Reading mutations in a minibinder, trial by trial

The target is an HTH araC/xylS-type domain-containing protein from Actinomycetes.

Target sequence: MQLLLTEVLRLHLDTAPAAGHGWLTALRDPVLGPALEQLHSAPDRKWTVAELASAAAVSRSVIDERFRTVLGRSSIRYLHDWRMHIAQNLLASTSLPIGSVARRVGYDSEEAFSRAFKRAFGEAPSLWRSTGSADAAGLRTAARRR

Starting binder: SEDEAIVEKGVSQAEMAVYPGKMDIEEGDVDPKDDEAVAALLKEVEELLEEARVKYAEKIKDNPEAVEELKKRIEEHYEEFKAYVEEKRQ

The two are predicted to dock like this:
């Protein structure tokens, strides 16, 4: 008699200690939380460090320090990484044209988006979508046989 | 429609919990083979997803079809996350 892994883990949830660090703790951080809420809610906006600092009610140097110490990257690099994550999900789960995906993640041109995406993931967006790279990244289950 | 836009915002907020949860594993902050760490991770992501569901369901409470769509989409994100974690534990 064995429980499914997810059933075992769920039975432990009420007794497990809270995670003490990591990226999830940033969502509840009193400085980073407000800044991340802004970045996540409008990935297409041209955020500045000054705007994020204002949203968190701290100086630019404080916001920069918190991003570096907790997330290991600048706020602008975080925004770039978030945009690329959202783009992968859109490419894998929708049939939106590449230009539409680019605009949704804040790129003014499809060409700039494609270069950034290829730099991040090694393939242009249209090729990544069409080859099985989405399946290898775990973003789509194998609904079709390969 | 306005209700469809609210559903999409709720789904976007669910993605905002799932992404950091995956990054905690990818960056090595959570060992996927450590049962206690994984249980804590699953608890945090589930709580964030429930917060998003409740917040956005309230905004569309007069539209039961939209509420059900929101719930379904958020449940799909959590199931995807659990499947991801299971894969990393293999």
């Amino acid at each position: 008699m064995q429980l499914l892994l997810t059933e075992v883990l769920r039975l432990h949830l009420d007794t497990a200690p809270a995670a003490g660090h990591g990226w999830l703790t940033a969502l509840r951080d009193p400085v980073l939380g407000p800044a991340l809420e802004q970045l996540h809610s409008a990935p297409d906006r041209k955020w500045t460090v000054a705007e994020l600092a204002s949203a968190a009610a701290v100086s630019r140097s404080v916001i920069d320090e918190r991003f570096r110490t907790v997330l290991g990257r600048s706020s602008i690099r975080y925004l770039h990484d978030w945009r690329m994550h959202i783009a992968q999900n859109l490419l894998a789960s929708t049939s939106l044209p590449i230009g539409s995906v680019a605009r949704r993640v804040g790129y003014d041109s499809e060409e700039a988006f494609s270069r950034a995406f290829k730099r991040a993931f090694g393939e242009a967006p249209s090729l990544w979508r069409s080859t099985g790279s989405a399946d290898a990244a775990g973003l789509r289950t194998a609904a079709r046989r390969r | 429609s306005e209700d469809e836009a609210i559903v999409e915002k709720g789904v976007s907020q669910a993605e905002m919990a799932v992404y950091p949860g995956k990054m905690d594993i990818e960056e090595g902050d959570v060992d996927p083979k450590d049962d206690e760490a994984v249980a804590a991770l699953l608890k945090e992501v589930e709580e964030l997803l429930e917060e998003a569901r409740v917040k956005y369901a309230e905004k569309i409470k007069d539209n039961p079809e939209a509420v059900e769509e929101l719930k379904k989409r958020i449940e799909e994100h959590y199931e995807e996350f659990k499947a991801y974690v299971e894969e990393k534990r293999q």

All structures and changes in binding described here are computed predictions, not measurements.

What does valine in place of Glu36, in the binder's second helix, do? Prediction: the ranking is essentially unchanged. The binder settles a little differently, but neither side chain keeps contact with the target. The starting design remains the baseline.

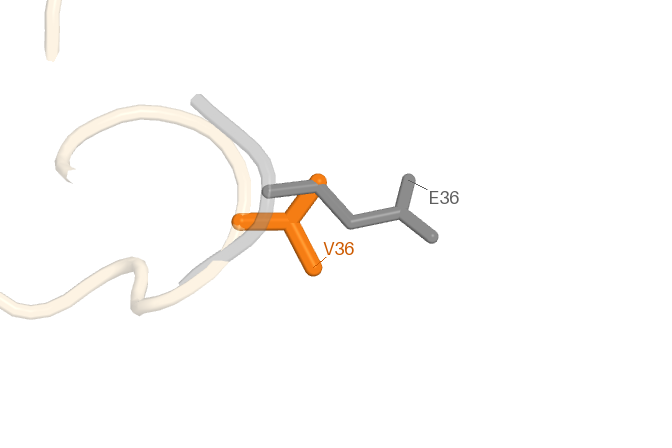
Valine in place of Glu36, with no target residue near enough to draw; close-ups show old side chains in gray, new ones in orange and target residues in blue. Each close-up shows one of several predicted models, with close polar atoms joined by dashes; the text follows the consensus of the predictions, so the two can differ.

What about methionine in place of Pro20, in the first helix? Prediction: a large gain, making this the baseline. Proline rests against the target's Trp23, Leu24 and Leu27; methionine also reaches Leu36 and Tyr78. The binder repositions, its Met16 meeting the target's Leu27 and Leu36 and its Gln13 hydrogen bonding to the target's Glu37. A long, flexible side chain probably fills this hydrophobic patch better, and removing proline may also help the helix.

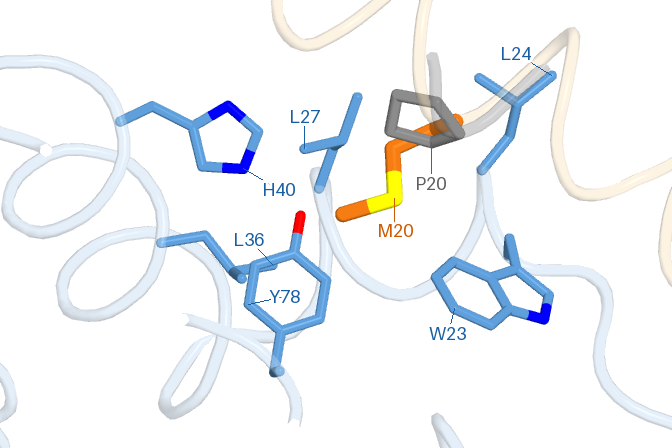
Methionine in place of Pro20, with target Trp23, Leu24, Leu27, Leu36, His40 and Tyr78.

How does alanine in place of Asp24, one turn along, fare? Prediction: about level, so the baseline stands. Aspartate hydrogen bonds to the backbone of the target's Trp23 and Leu24, whereas alanine only grazes Trp23. The binder's Asp29 picks up a bond to that tryptophan's backbone, which may compensate.

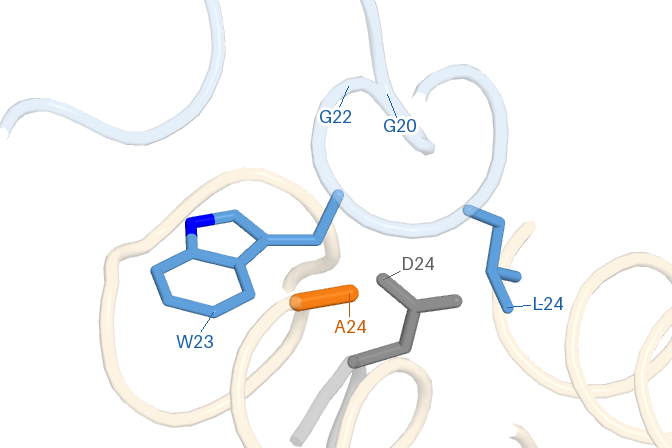
Alanine in place of Asp24, with target Gly22, Trp23 and Leu24.

Does tyrosine in place of Glu87, in the third helix, matter? Prediction: no appreciable change, and it is not kept. Glutamate skims the target's Gly138; tyrosine lies against Ala136 and Gly138 and hydrogen bonds to the Ala136 backbone. Extra contact here evidently need not improve the ranking.

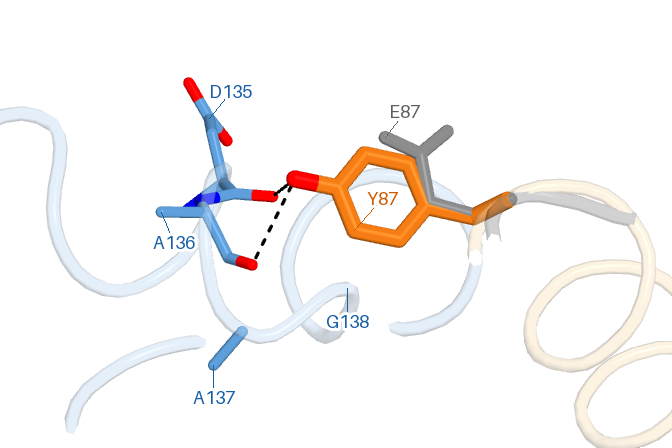
Tyrosine in place of Glu87, the old binder overlaid on the new pose, with target Asp135 through Gly138.

What follows from tryptophan in place of Met20 and aspartate in place of Glu79? Prediction: the pair ranks far worse and is dropped. Position 79, in the third helix, stays clear of the target. Tryptophan keeps most of methionine's partners and hydrogen bonds to the target's Tyr78, but the binder's Asp24 and Leu41 lose their links to the target's Leu24. The rigid ring may be too bulky, though this trial does not isolate it.

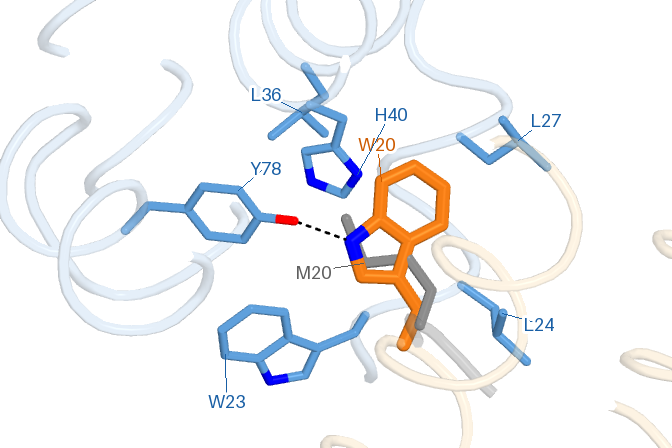
Tryptophan in place of Met20, with target Trp23, Leu24, Leu27, Leu36 and Tyr78.

And asparagine in place of Asp29, in a loop, with arginine in place of Ala52, in the second helix? Prediction: this design comes out ahead and becomes the baseline. Asparagine brushes the target's Gly22 and Trp23, as aspartate does, and also His21. Arginine just reaches the target's Leu27, where alanine has no partner. Such faint contacts do not explain the gain.

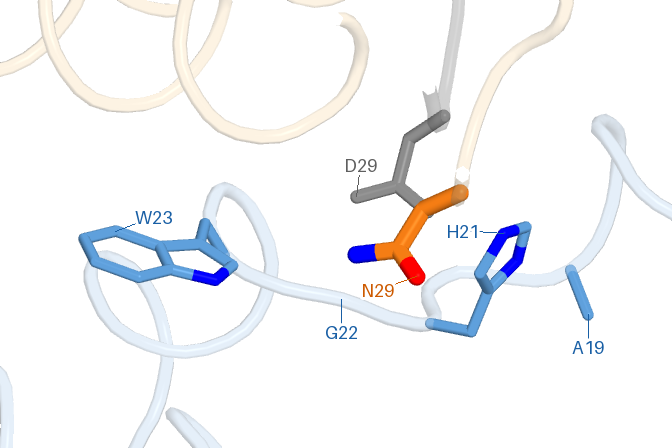
Asparagine in place of Asp29, with target His21, Gly22 and Trp23.

What comes of arginine in place of Lys9, early in the first helix? Prediction: neither gain nor loss, so lysine stays. Both are long, positively charged and only glance off the target's Ser41.

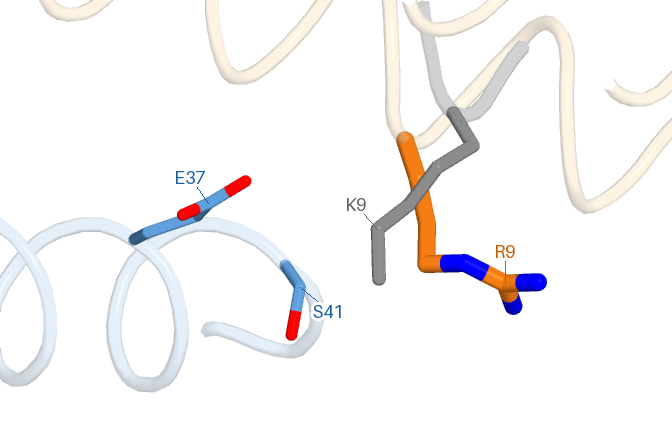
Arginine in place of Lys9, with target Glu37 and Ser41.

How does leucine in place of Tyr19, in the first helix, compare? Prediction: it strongly destabilizes the complex and is discarded. Tyrosine nestles among the target's Trp23, Tyr78, Trp82 and His85. Leucine retains only Trp82 and adds Asn89. The binder moves, and despite new contacts elsewhere, its Met16 and Met20 both leave the target's Leu36. This aromatic cluster seems to need a broad ring that leucine cannot supply.

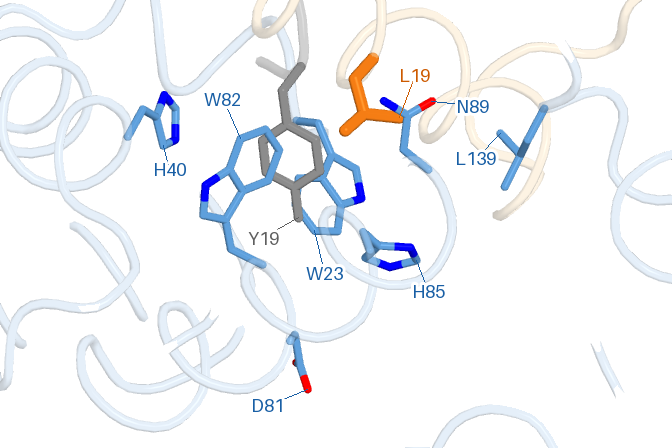
Leucine in place of Tyr19, with target Trp23, Trp82, His85 and Asn89.

What happens with methionine in place of Gln13, in the same helix? Prediction: it ranks alongside the baseline and is not adopted. Either side chain leans on the target's Glu37, suggesting that a polar tip is optional.

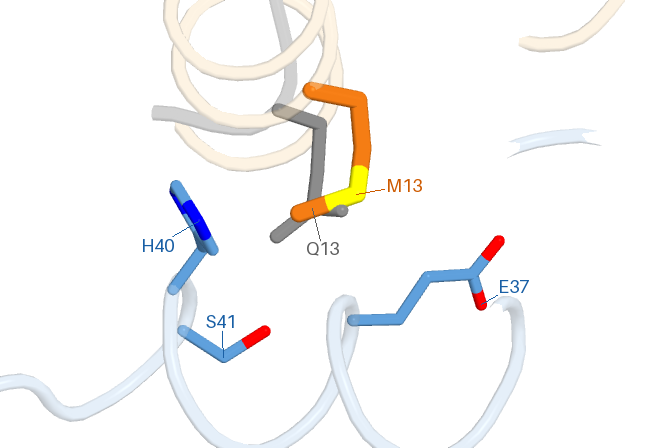
Methionine in place of Gln13, with target Glu37, His40 and Ser41.

What of isoleucine in place of Gln13, phenylalanine in place of Leu48 and proline in place of Glu87? Prediction: together they make little difference, and none is kept. Isoleucine still meets the target's Glu37. In the second helix, leucine contacts the target's Leu27 and Arg28, but phenylalanine only Leu27. Proline gives up a slight touch on the target's Ala136. These positions may be tolerant, or their effects may cancel.

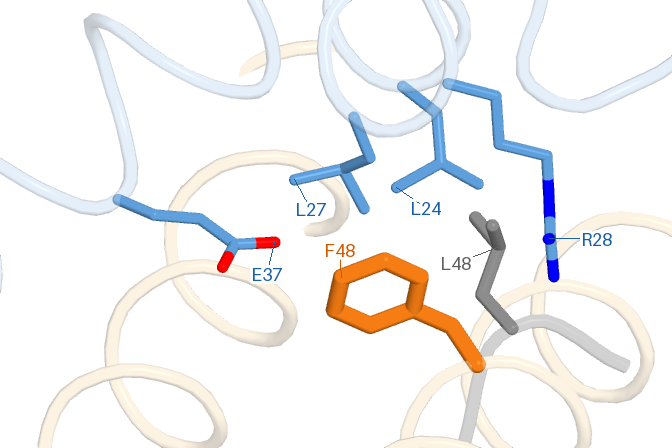
Phenylalanine in place of Leu48, with target Leu24, Leu27 and Arg28.

Does serine in place of Asn29 alter things? Prediction: the ranking holds steady, as does the baseline. Asparagine skirts the target's His21, Gly22 and Trp23, and the shorter serine only His21, so those light loop contacts probably contribute little.

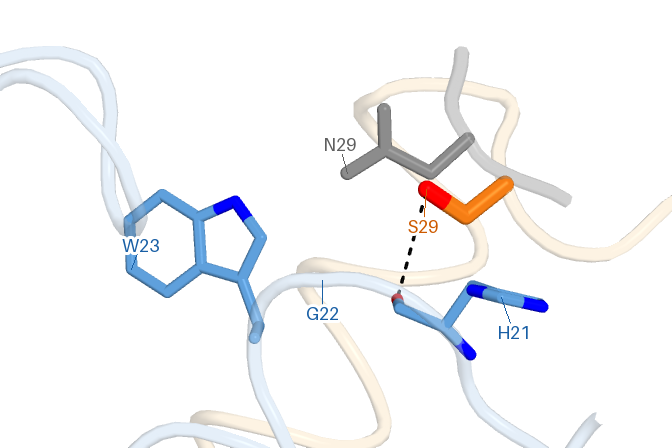
Serine in place of Asn29, with target His21, Gly22 and Trp23.

Where do phenylalanine in place of Met16, isoleucine in place of Asp24 and lysine in place of Asn29 lead? Prediction: a large loss, so all are set aside. Phenylalanine trades the target's Glu37 for Trp82, lysine makes no lasting contact, and isoleucine cannot form aspartate's hydrogen bonds to the target backbone. The binder's Tyr19 also loses the target's Trp23, while Met20 loses Leu24 and Leu36. Added bulk may unseat the first helix, but no single mutation can be blamed.

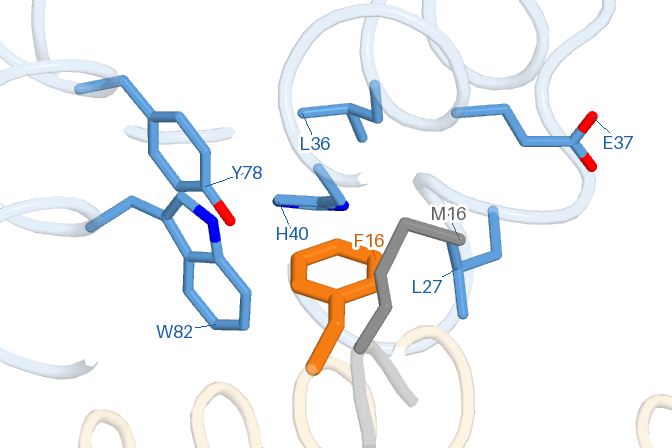
Phenylalanine in place of Met16, with target Leu27, Leu36, Glu37, His40 and Trp82.

What about leucine in place of Met23, valine in place of Asp24 and isoleucine in place of Leu41? Prediction: the design falls far behind and is not carried forward. Leucine keeps methionine's contact with the target's Trp23, while isoleucine, in the second helix, swaps the target's Leu24 for His21. Valine forfeits the backbone hydrogen bonds, and the binder's Tyr19 and Met20 again lose partners. Since alanine is tolerated at 24, branched side chains may crowd the target's backbone, although the accompanying mutations leave this uncertain.

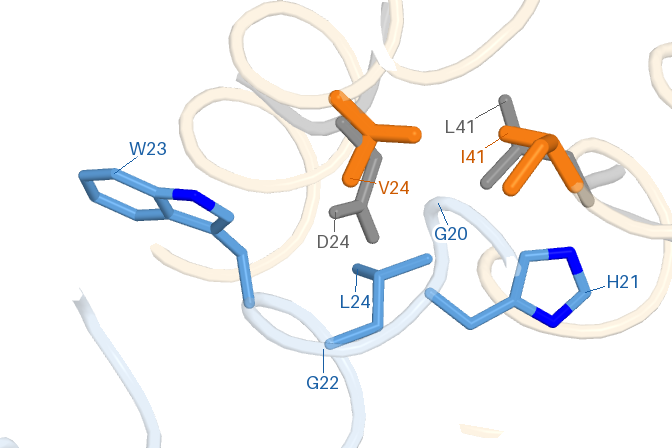
Valine in place of Asp24 and isoleucine in place of Leu41, with target Gly20 through Leu24.

How do isoleucine in place of Glu44, asparagine in place of Val45 and valine in place of Glu87 fare? Prediction: they rank lower, leaving the baseline intact. In the second helix, isoleucine touches the target's Leu24 as glutamate does, but asparagine hardly maintains valine's contact with it. Position 87 drifts clear of the target. A polar group beside that leucine is a plausible cost, as is losing a negative charge near the target's Arg28.

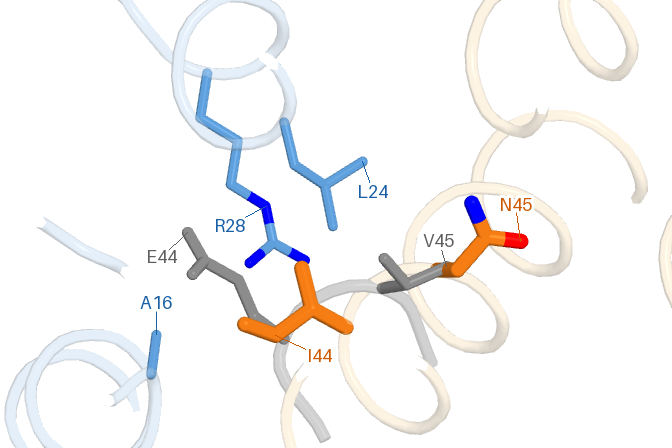
Isoleucine in place of Glu44 and asparagine in place of Val45, with target Ala16, Leu24 and Arg28.

What does threonine in place of Ala37, in the second helix, bring? Prediction: no real movement, so alanine stays. Alanine has no regular partner, and threonine merely brushes the target's His21.

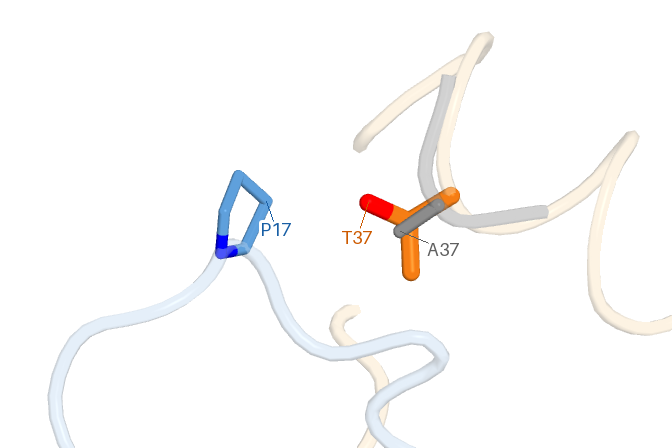
Threonine in place of Ala37, with target Pro17.

And valine in place of Ala17, with phenylalanine in place of both Lys22 and Glu87? Prediction: the combination ranks higher and becomes the baseline. In the first helix, valine firms up alanine's faint contact with the target's Leu27, and Phe22 meets the target's His85, which lysine does not. Phe87 settles against the target's Ala137 and Gly138. The binder shifts, and its Tyr19 loses the target's Trp23. Added hydrophobic contact probably helps, but the credit cannot be divided, and tyrosine at 87 earlier brought no gain.

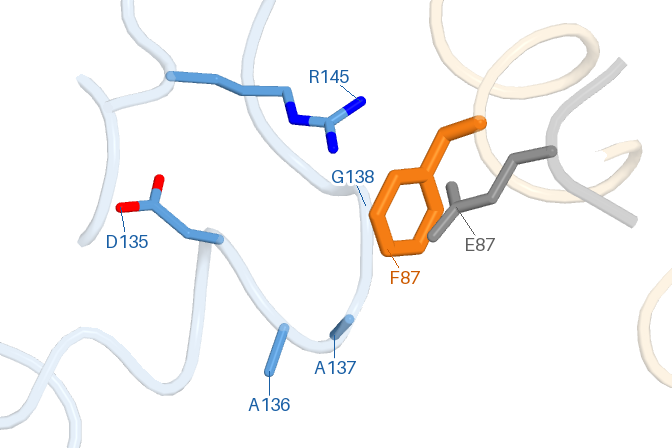
Phenylalanine in place of Glu87, with target Ala136, Ala137 and Gly138.

This last baseline is the best design overall, with a confidently predicted interface and a large predicted gain over the start. It carries the mutations to Val17, Met20, Phe22, Asn29, Arg52 and Phe87.

Final binder: SEDEAIVEKGVSQAEMVVYMGFMDIEEGNVDPKDDEAVAALLKEVEELLEERRVKYAEKIKDNPEAVEELKKRIEEHYEEFKAYVEFKRQ

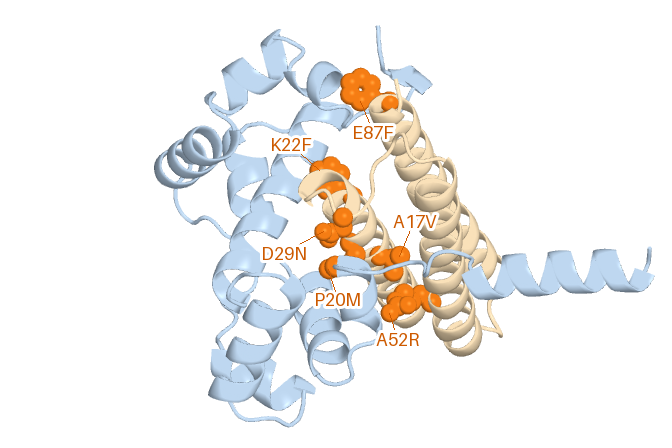
The final complex, target pale blue and binder pale orange, with side chains that differ from the start as orange spheres.

The predictions favor a binder whose first helix carries the interface: flexible methionine at 20 in the hydrophobic patch around the target's Trp23, Leu24, Leu27 and Leu36, and aromatic tyrosine at 19 against the target's Tyr78, Trp82 and His85. These are the best-supported choices. Less certainly, they favor keeping the binder's Met16, adding hydrophobic side chains at 17 and 22, and leaving Val45 against the target's Leu24. Position 24 suits aspartate, which bonds to the target backbone, though alanine is tolerated. In the final model, binder Glu27 forms a salt bridge with target Arg73, and binder Glu44 and Glu51 with target Arg28.

The predictions argue against leucine at 19 and proline at 20 and, from combined mutations only, against tryptophan at 20, phenylalanine at 16, branched hydrophobic residues at 24 and a polar residue at 45. Single mutations at binder positions 9, 13, 29, 36, 37 and 87 make little predicted difference.